# Fitting a helical minibinder to a Streptomyces PRC-barrel protein

A surface that mixes exposed hydrocarbon with charged groups poses a double problem: a partner must shield the nonpolar side chains from water without stranding the charges beside them. The target here, a PRC-barrel domain containing protein from Streptomyces, presents such a surface to a 65-residue helical minibinder. Nothing here comes from measurement; all structures and effects on binding are predictions.

Target sequence: MADDLWSYSPTCGHRSGMDLAGWSVMATDGFVGRVDEHSEEAGDAHLVLDAGAWIFGRLLIPASAVVRCEPEERTIRLGLSRGQVEDAPQHLTETDRADRQYREDVAAYFVAAARARRSAAS

Starting binder: SRRALERLLEANLRAMSEKQRRFFVEQTRANSREYVVRRVMKKEGFSRAAAEELVDIIEEWVRRQ

The target's site includes a loop bearing Trp54, Ile55 and Phe56, the strand residues Asp36, Asp50 and Arg58, and a second loop running from Gln90 to Glu94. All mutations are in the binder. Each design is compared with the parent sequence, meaning the best one so far.

## Phe24Ile and Lys43Leu

The predicted effect of Phe24Ile with Lys43Leu on binding is negative. In the parent, Phe24 of helix 2 touches target Trp54, Ile55 and Phe56, while Lys43 of helix 3 forms a salt bridge with target Asp50. The variant has no reliable placement on the target. Losing either the ring or the charge could be responsible, and neither mutation is kept.

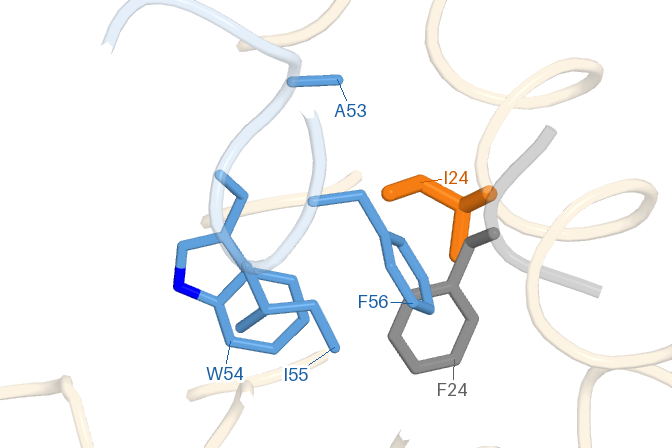
Binder Phe24Ile beside target Trp54, Ile55 and Phe56, with the old side chain gray, the new one orange and target residues blue. Throughout, dashed lines are the polar contacts of just the one model drawn; the description keeps to bonds found in a majority of the models.

## Leu8Met, Phe24Asn, Gln27Val and Leu54Pro

For Leu8Met, Phe24Asn, Gln27Val and Leu54Pro together, the computed consequence is that binding worsens sharply. Binder Leu8 and Leu54 lie by target Trp54, and Gln27 meets target Phe56 and Leu92. No dependable complex emerges. A polar amide replacing Phe24 and a proline interrupting helix 4 are both plausible causes. The parent stands.

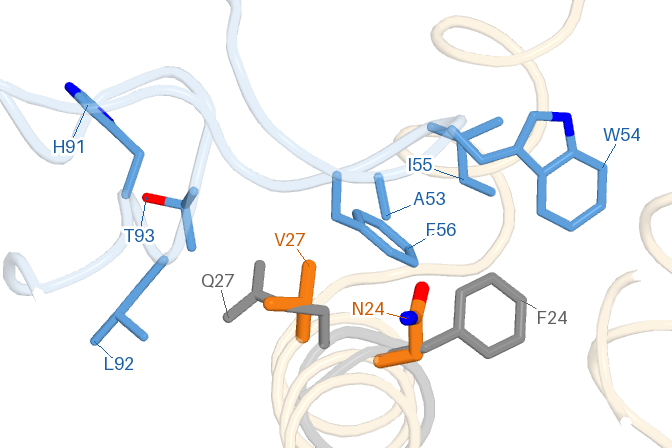
Phe24Asn and Gln27Val laid onto the parent's pose, near target Trp54, Phe56 and Leu92.

## Gln27Phe

The predicted verdict on Gln27Phe is beneficial. The new ring on helix 2 keeps glutamine's contacts with target Phe56 and Leu92 and also reaches Ile55. Binder Met16 and Gln20 now touch target Phe56 as Tyr35 and Val36 leave it, and Phe23 reaches target Leu92. An aromatic ring probably suits these nonpolar surroundings better than an amide, which gives up hydrogen bonds to water on burial. This design becomes the parent.

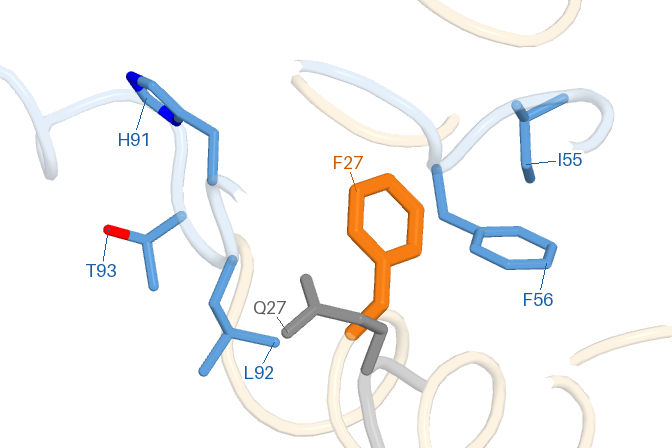
Gln27Phe among target Ile55, Phe56 and Leu92.

## Glu26Leu, Phe27Leu, Asn31Arg and Glu44Ala

The combination of Glu26Leu, Phe27Leu, Asn31Arg and Glu44Ala is predicted to be strongly unfavorable. In the parent, Glu26 touches target Leu92, the loop residue Asn31 hydrogen-bonds to the backbone of target Leu92 and Glu94, and Glu44 hydrogen-bonds to target Trp54. These side chains and the Phe27 ring all go at once, and the variant cannot be positioned with confidence. The blame cannot be divided, and the set is discarded.

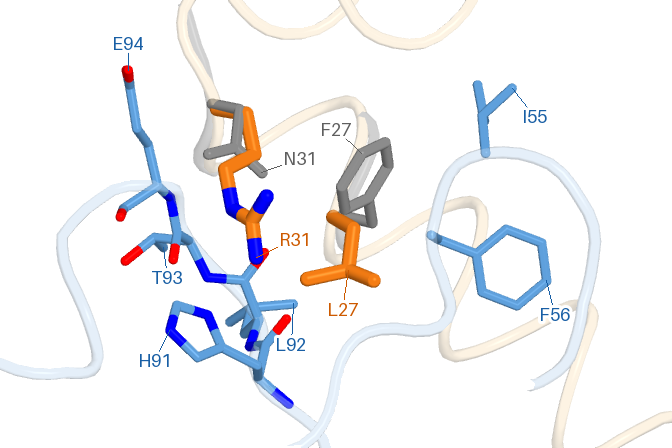
Asn31Arg and Phe27Leu laid onto the parent's pose, near target Phe56, Leu92 and Glu94.

## Asn12Ile and Glu26Trp

With Asn12Ile and Glu26Trp, the binder is expected to bind less avidly. Ile12 in helix 1 touches target Trp54 as asparagine does, while Trp26 rests against target Thr93 in place of Leu92. Binder Phe23 and Ala30 also lose target Leu92, and Leu9 loses Trp54. The bulky indole may disturb the fit, though its part is not isolated. Both mutations are dropped.

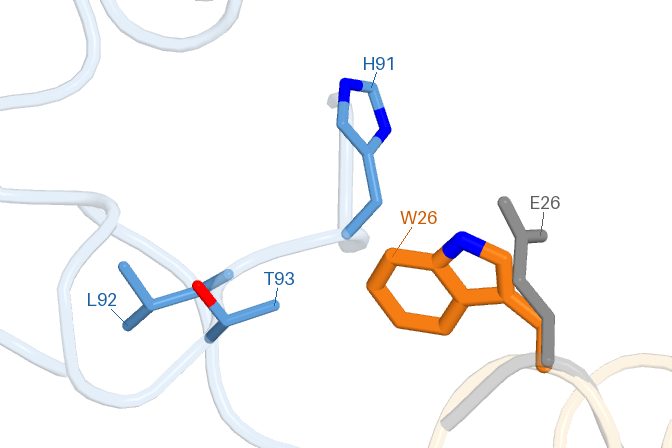
Glu26Trp beside target His91, Leu92 and Thr93.

## Asn12Glu, Gln20Asp, Phe23Ala and Glu44Leu

If we introduce Asn12Glu, Gln20Asp, Phe23Ala and Glu44Leu, we see tighter predicted binding. Glu12 stays against target Trp54. Asp20 trades contact with target Phe56 for a hydrogen bond to Gln90, which Ala23 no longer reaches, although it still touches Phe56 and Leu92. Leu44 in helix 3 replaces a hydrogen bond to target Trp54 with nonpolar contact to Trp54 and Ile55, plausibly covering that loop better. The credit belongs to the set, which is carried forward whole.

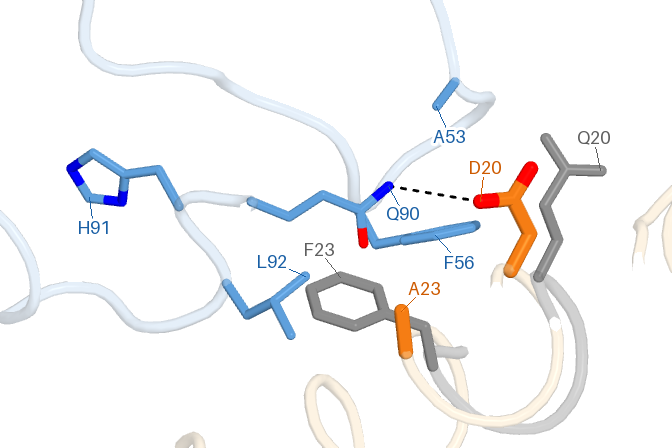
Phe23Ala and Gln20Asp near target Phe56, Gln90 and Leu92.

## Phe24Leu and Leu54Val

The computed effect of Phe24Leu with Leu54Val is strongly negative. Binder Leu54 only grazes target Trp54, whereas Phe24 spans Trp54, Ile55 and Phe56. Both replacements are hydrophobic, yet no credible bound arrangement results. Leucine may fail to match the ring's broad face, or valine may unsettle helix 4. The parent is retained.

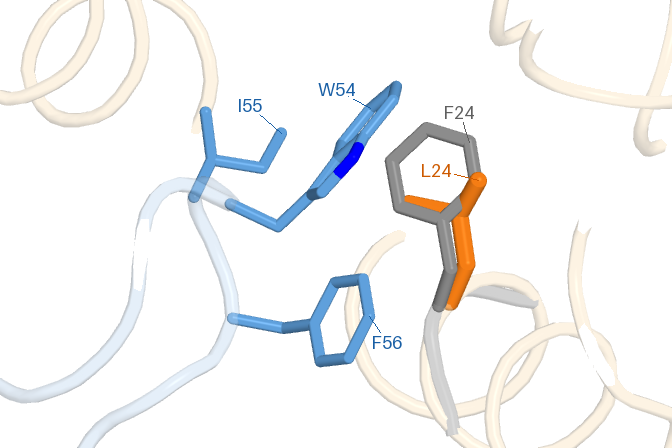
Phe24Leu beside target Trp54, Ile55 and Phe56.

## Glu26Tyr and Ala30Asn

For Glu26Tyr with Ala30Asn, the modelled consequence is that binding improves. Tyr26 keeps glutamate's contact with target Leu92 and adds Thr93, while position 30, farther along helix 2, just brushes target Thr93 before and after. Tyrosine is therefore the likelier contributor: it spans both residues, whereas the earlier tryptophan gives up Leu92. Both mutations enter the parent.

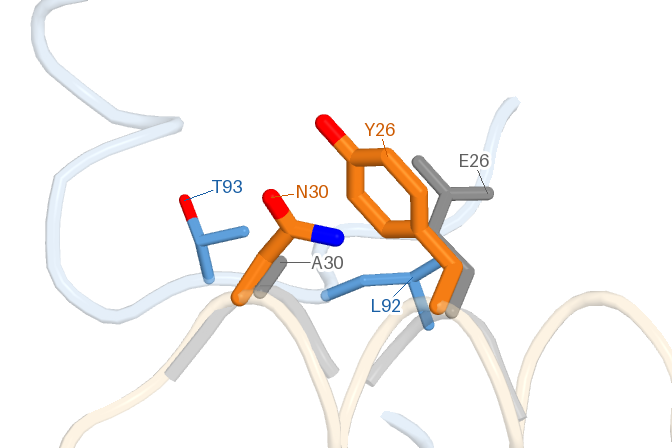
Glu26Tyr and Ala30Asn beside target Leu92 and Thr93.

## Lys43Arg and Leu44Met

Lys43Arg with Leu44Met is predicted to be beneficial. Arg43 preserves the salt bridge to target Asp50 and the contact with Ile55, and adds a hydrogen bond to the backbone of Trp54. Met44 covers target Trp54 and Ile55 as leucine does. The gain may come from arginine's guanidinium group, which can serve a carboxylate and a backbone carbonyl together, but methionine could contribute. Both are kept.

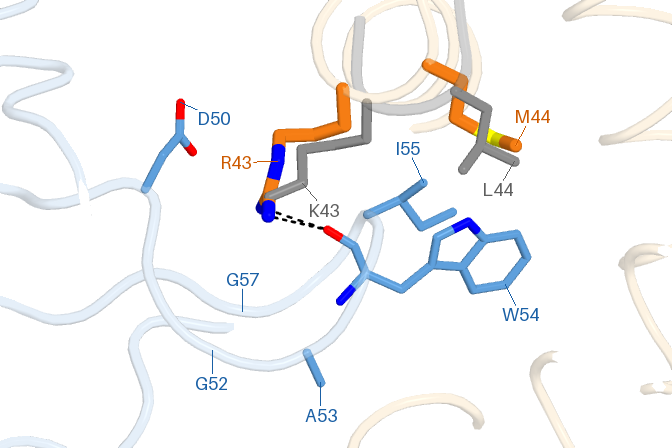
Lys43Arg and Leu44Met near target Asp50, Trp54 and Ile55.

## Arg39Ile

The predicted influence of Arg39Ile is highly unfavorable. From helix 3, Arg39 forms salt bridges with target Asp36 and Asp50 and hydrogen-bonds to the backbone of Ile55, despite lying near the like charge of target Arg58. Isoleucine retains only nonpolar contact with Ile55. Binder Arg43 gains a hydrogen bond to the backbone of target Gly57, apparently too little to replace this polar network. Arg39 stays.

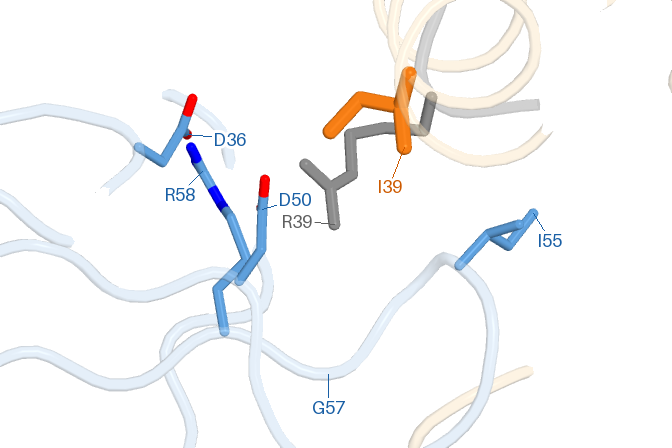
Arg39Ile among target Asp36, Asp50, Ile55 and Arg58.

## Phe27Asp

With Phe27Asp, the binder is expected to bind far less avidly. Aspartate still touches target Phe56 but loses Ile55, while binder Met16 and Ala23 withdraw from Phe56, and Ala23 from Leu92 too. New hydrogen bonds elsewhere, including binder Ser32 to target Glu94, do not compensate. A short, charged group is probably costly in this nonpolar spot, consistent with the earlier gain from phenylalanine. The ring is retained.

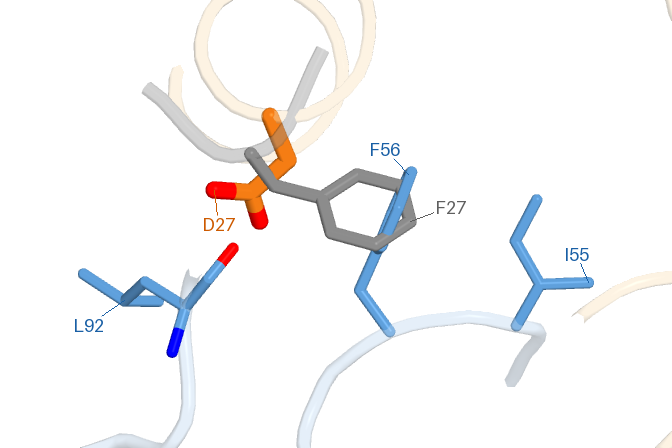
Phe27Asp beside target Ile55, Phe56 and Leu92.

## Tyr35Leu

Introducing Tyr35Leu gives looser predicted binding. Leucine in helix 3 still lies against target Glu94 but cannot make tyrosine's hydrogen bond to target Arg58. The salt bridges from binder Arg38 to target Glu94 and from Arg39 to target Asp50 also disappear, although some contacts form elsewhere. Tyrosine may help align the neighboring charged groups, and it remains in the parent.

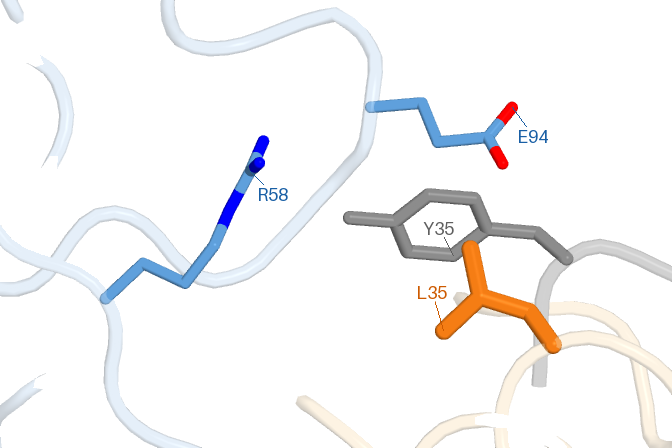
Tyr35Leu near target Arg58 and Glu94.

## Arg39Phe and Leu54Ile

The effect of Arg39Phe with Leu54Ile is computed to be severely negative. Phenylalanine cannot supply arginine's salt bridges to target Asp36 and Asp50, and the variant's position on the target is uncertain. Binder Leu54 has only marginal contact with target Trp54, so, given Arg39Ile, the lost charge is the likelier cause. Neither mutation is adopted.

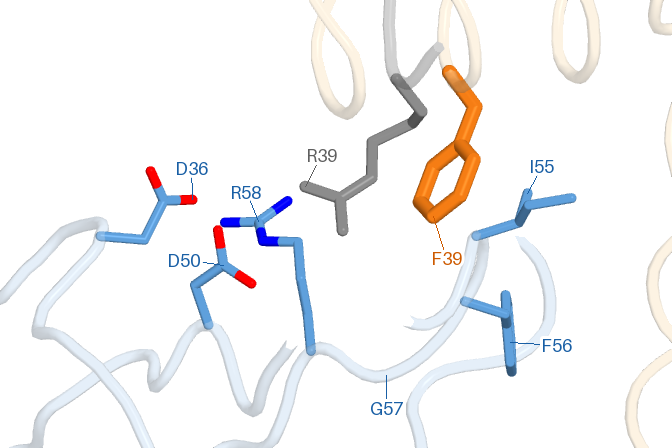
Arg39Phe among target Asp36, Asp50, Ile55 and Arg58.

## Ile58Tyr

For Ile58Tyr, the prediction is that binding worsens greatly. Binder Ile58, in helix 4, only skims target Trp54 and Ile55. Tyrosine makes firmer contact with Ile55, but binder Phe24 loses its own contact there. The larger ring may crowd Phe24 or the binder's core; the contacts alone hardly explain so large a penalty. The parent is unchanged.

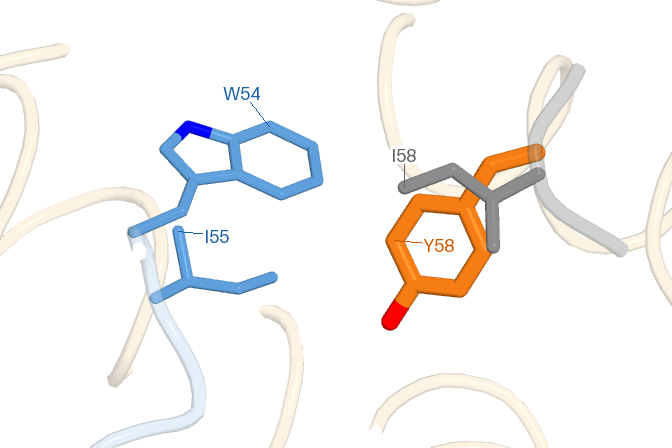
Binder Ile58Tyr beside target Trp54 and Ile55.

## Met16Gly and Val40Met

The modelled verdict on Met16Gly with Val40Met is highly detrimental. In the parent, the loop residue Met16 lies against target Trp54 and Phe56, and Val40 of helix 3 meets Ile55. The variant yields no trustworthy complex. Glycine removes nonpolar cover and loosens the backbone, while methionine may overfill valine's space; either could account for the result. Both are rejected.

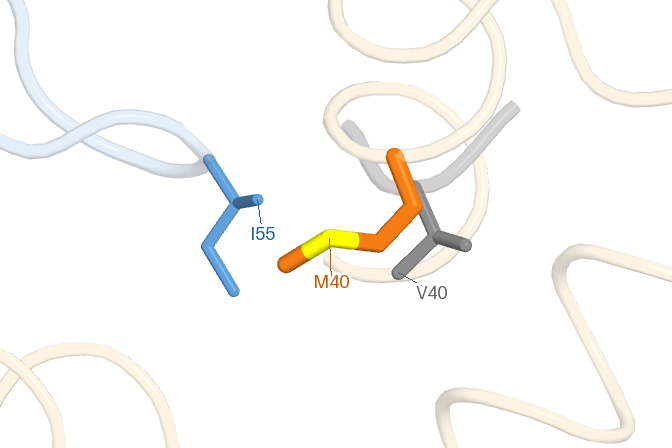
Val40Met beside target Ile55.

## Leu8Ser and Arg43Tyr

Leu8Ser with Arg43Tyr is predicted to be unfavorable. Serine in helix 1 loses leucine's contact with target Trp54. Tyr43 lies against target Trp54 and Ile55 but forfeits the salt bridge to Asp50 and the hydrogen bond to the Trp54 backbone. Either loss could matter, and the parent keeps Leu8 and Arg43.

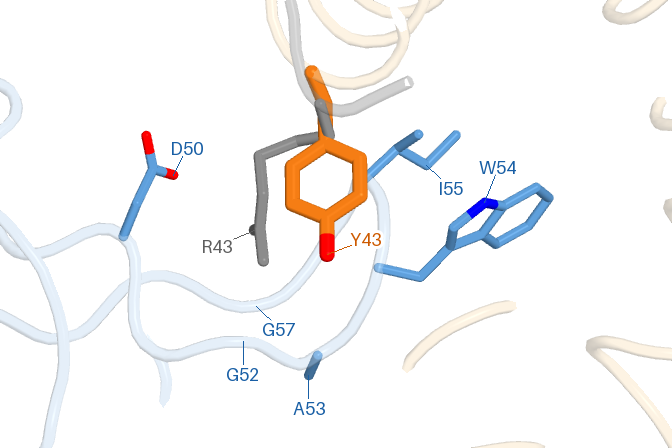
Arg43Tyr near target Asp50, Trp54 and Ile55.

## Glu18Pro

With Glu18Pro, the binder is expected to bind much as before. Neither residue makes lasting contact with the target. Position 18 lies at the start of helix 2, where proline is often tolerated because its missing amide hydrogen is not needed for helical bonding. With no clear gain, Glu18 is retained.

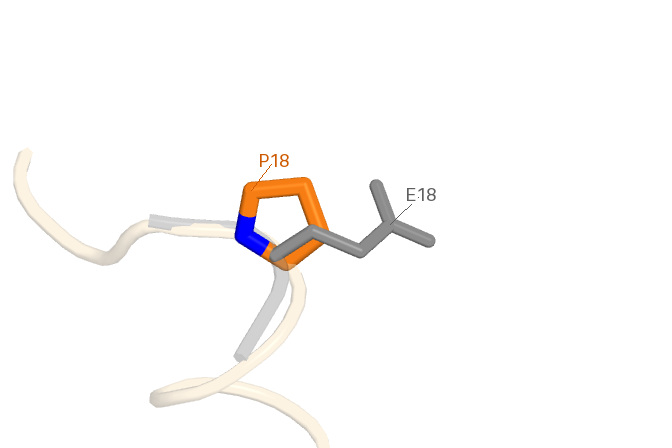
Glu18Pro, with no target residue close enough to be drawn.

## Asp20Glu and Lys42Glu

If we introduce Asp20Glu and Lys42Glu, predicted binding loosens. Glu20 only grazes target Phe56, which aspartate touches more fully, and binder Tyr26 loses target Thr93. Glu42 in helix 3 gives up lysine's salt bridges to target Asp36 and Asp50 and leaves the interface. Charge reversal beside these acids is a plausible cause, though not an isolated one. The pair is set aside.

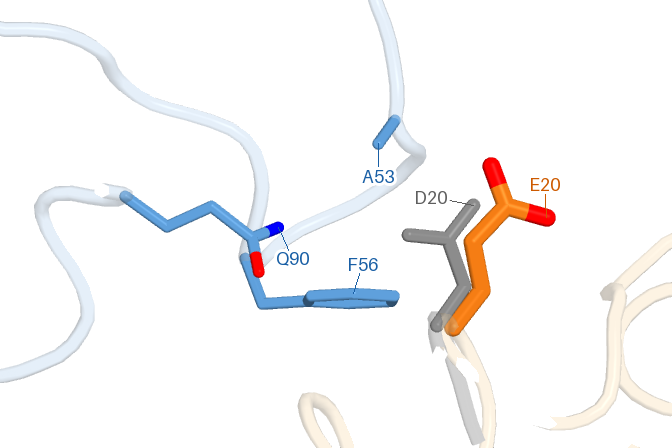
Asp20Glu near target Ala53, Phe56 and Gln90.

## Arg39Glu

The predicted effect of Arg39Glu is strongly negative. Glutamate forms a salt bridge with target Arg58 but loses arginine's bonds to Asp36, Asp50 and the Ile55 backbone. Binder Tyr35 loses its hydrogen bond to target Arg58, and Lys42 its bridge to Asp50. As with isoleucine and phenylalanine, the inference is that this position needs a positive partner for the aspartates, more than it needs relief from the nearby like charge. The parent stands.

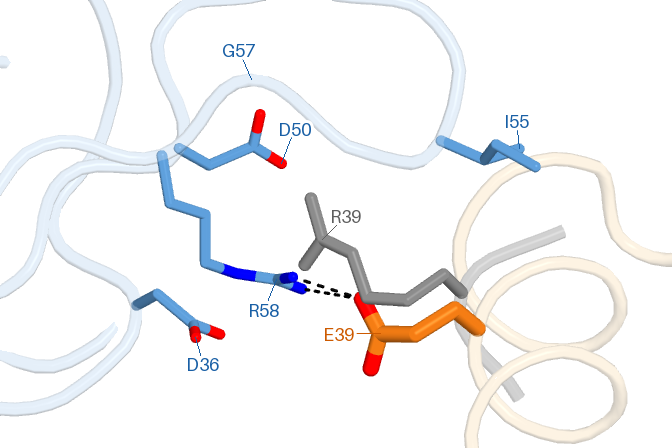
Arg39Glu among target Asp36, Asp50, Ile55 and Arg58.

## What the target asks of a binder

The best design is the parent established by Lys43Arg and Leu44Met. It has a confidently modelled interface and is predicted to bind far better than the start, from which it differs by Asn12Glu, Gln20Asp, Phe23Ala, Glu26Tyr, Gln27Phe, Ala30Asn, Lys43Arg and Glu44Met.

Final binder: SRRALERLLEAELRAMSEKDRRAFVYFTRNNSREYVVRRVMKRMGFSRAAAEELVDIIEEWVRRQ

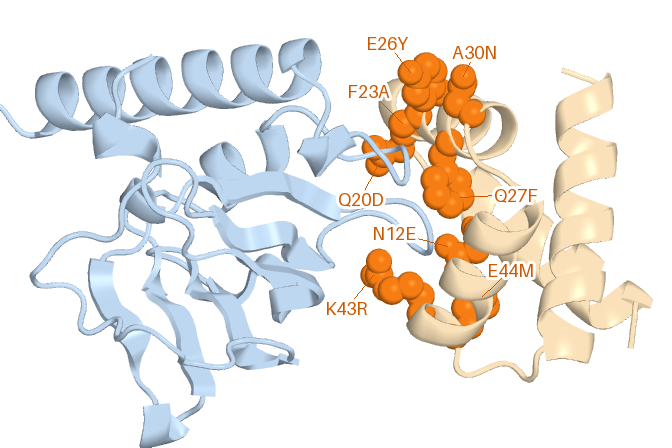
The final complex, with the target pale blue, the binder pale orange and side chains that differ from the start as orange spheres.

The predictions favor nonpolar cover for target Trp54, Ile55 and Phe56, built around binder Phe24 and Phe27 and supported by Leu8, Leu9, Met16, Val40 and Met44. The case for an aromatic ring at 27 rests on single mutations; at 24 every replacement fares worse, but always alongside other changes. Along target Leu92 to Glu94, the favored design uses Tyr26 for surface contact and Asn31 for backbone hydrogen bonds.

Opposite target Asp36 and Asp50, the predictions favor positive side chains on helix 3: above all Arg39, with Lys42 and Arg43 beside it. Binder Tyr35 supplies a hydrogen-bonding partner for target Arg58, and Arg38 a countercharge for Glu94. The changes to avoid, on this computed evidence, are nonpolar or acidic residues at binder position 39, a carboxylate at 27, loss of the tyrosine at 35, and a bulky ring at 58.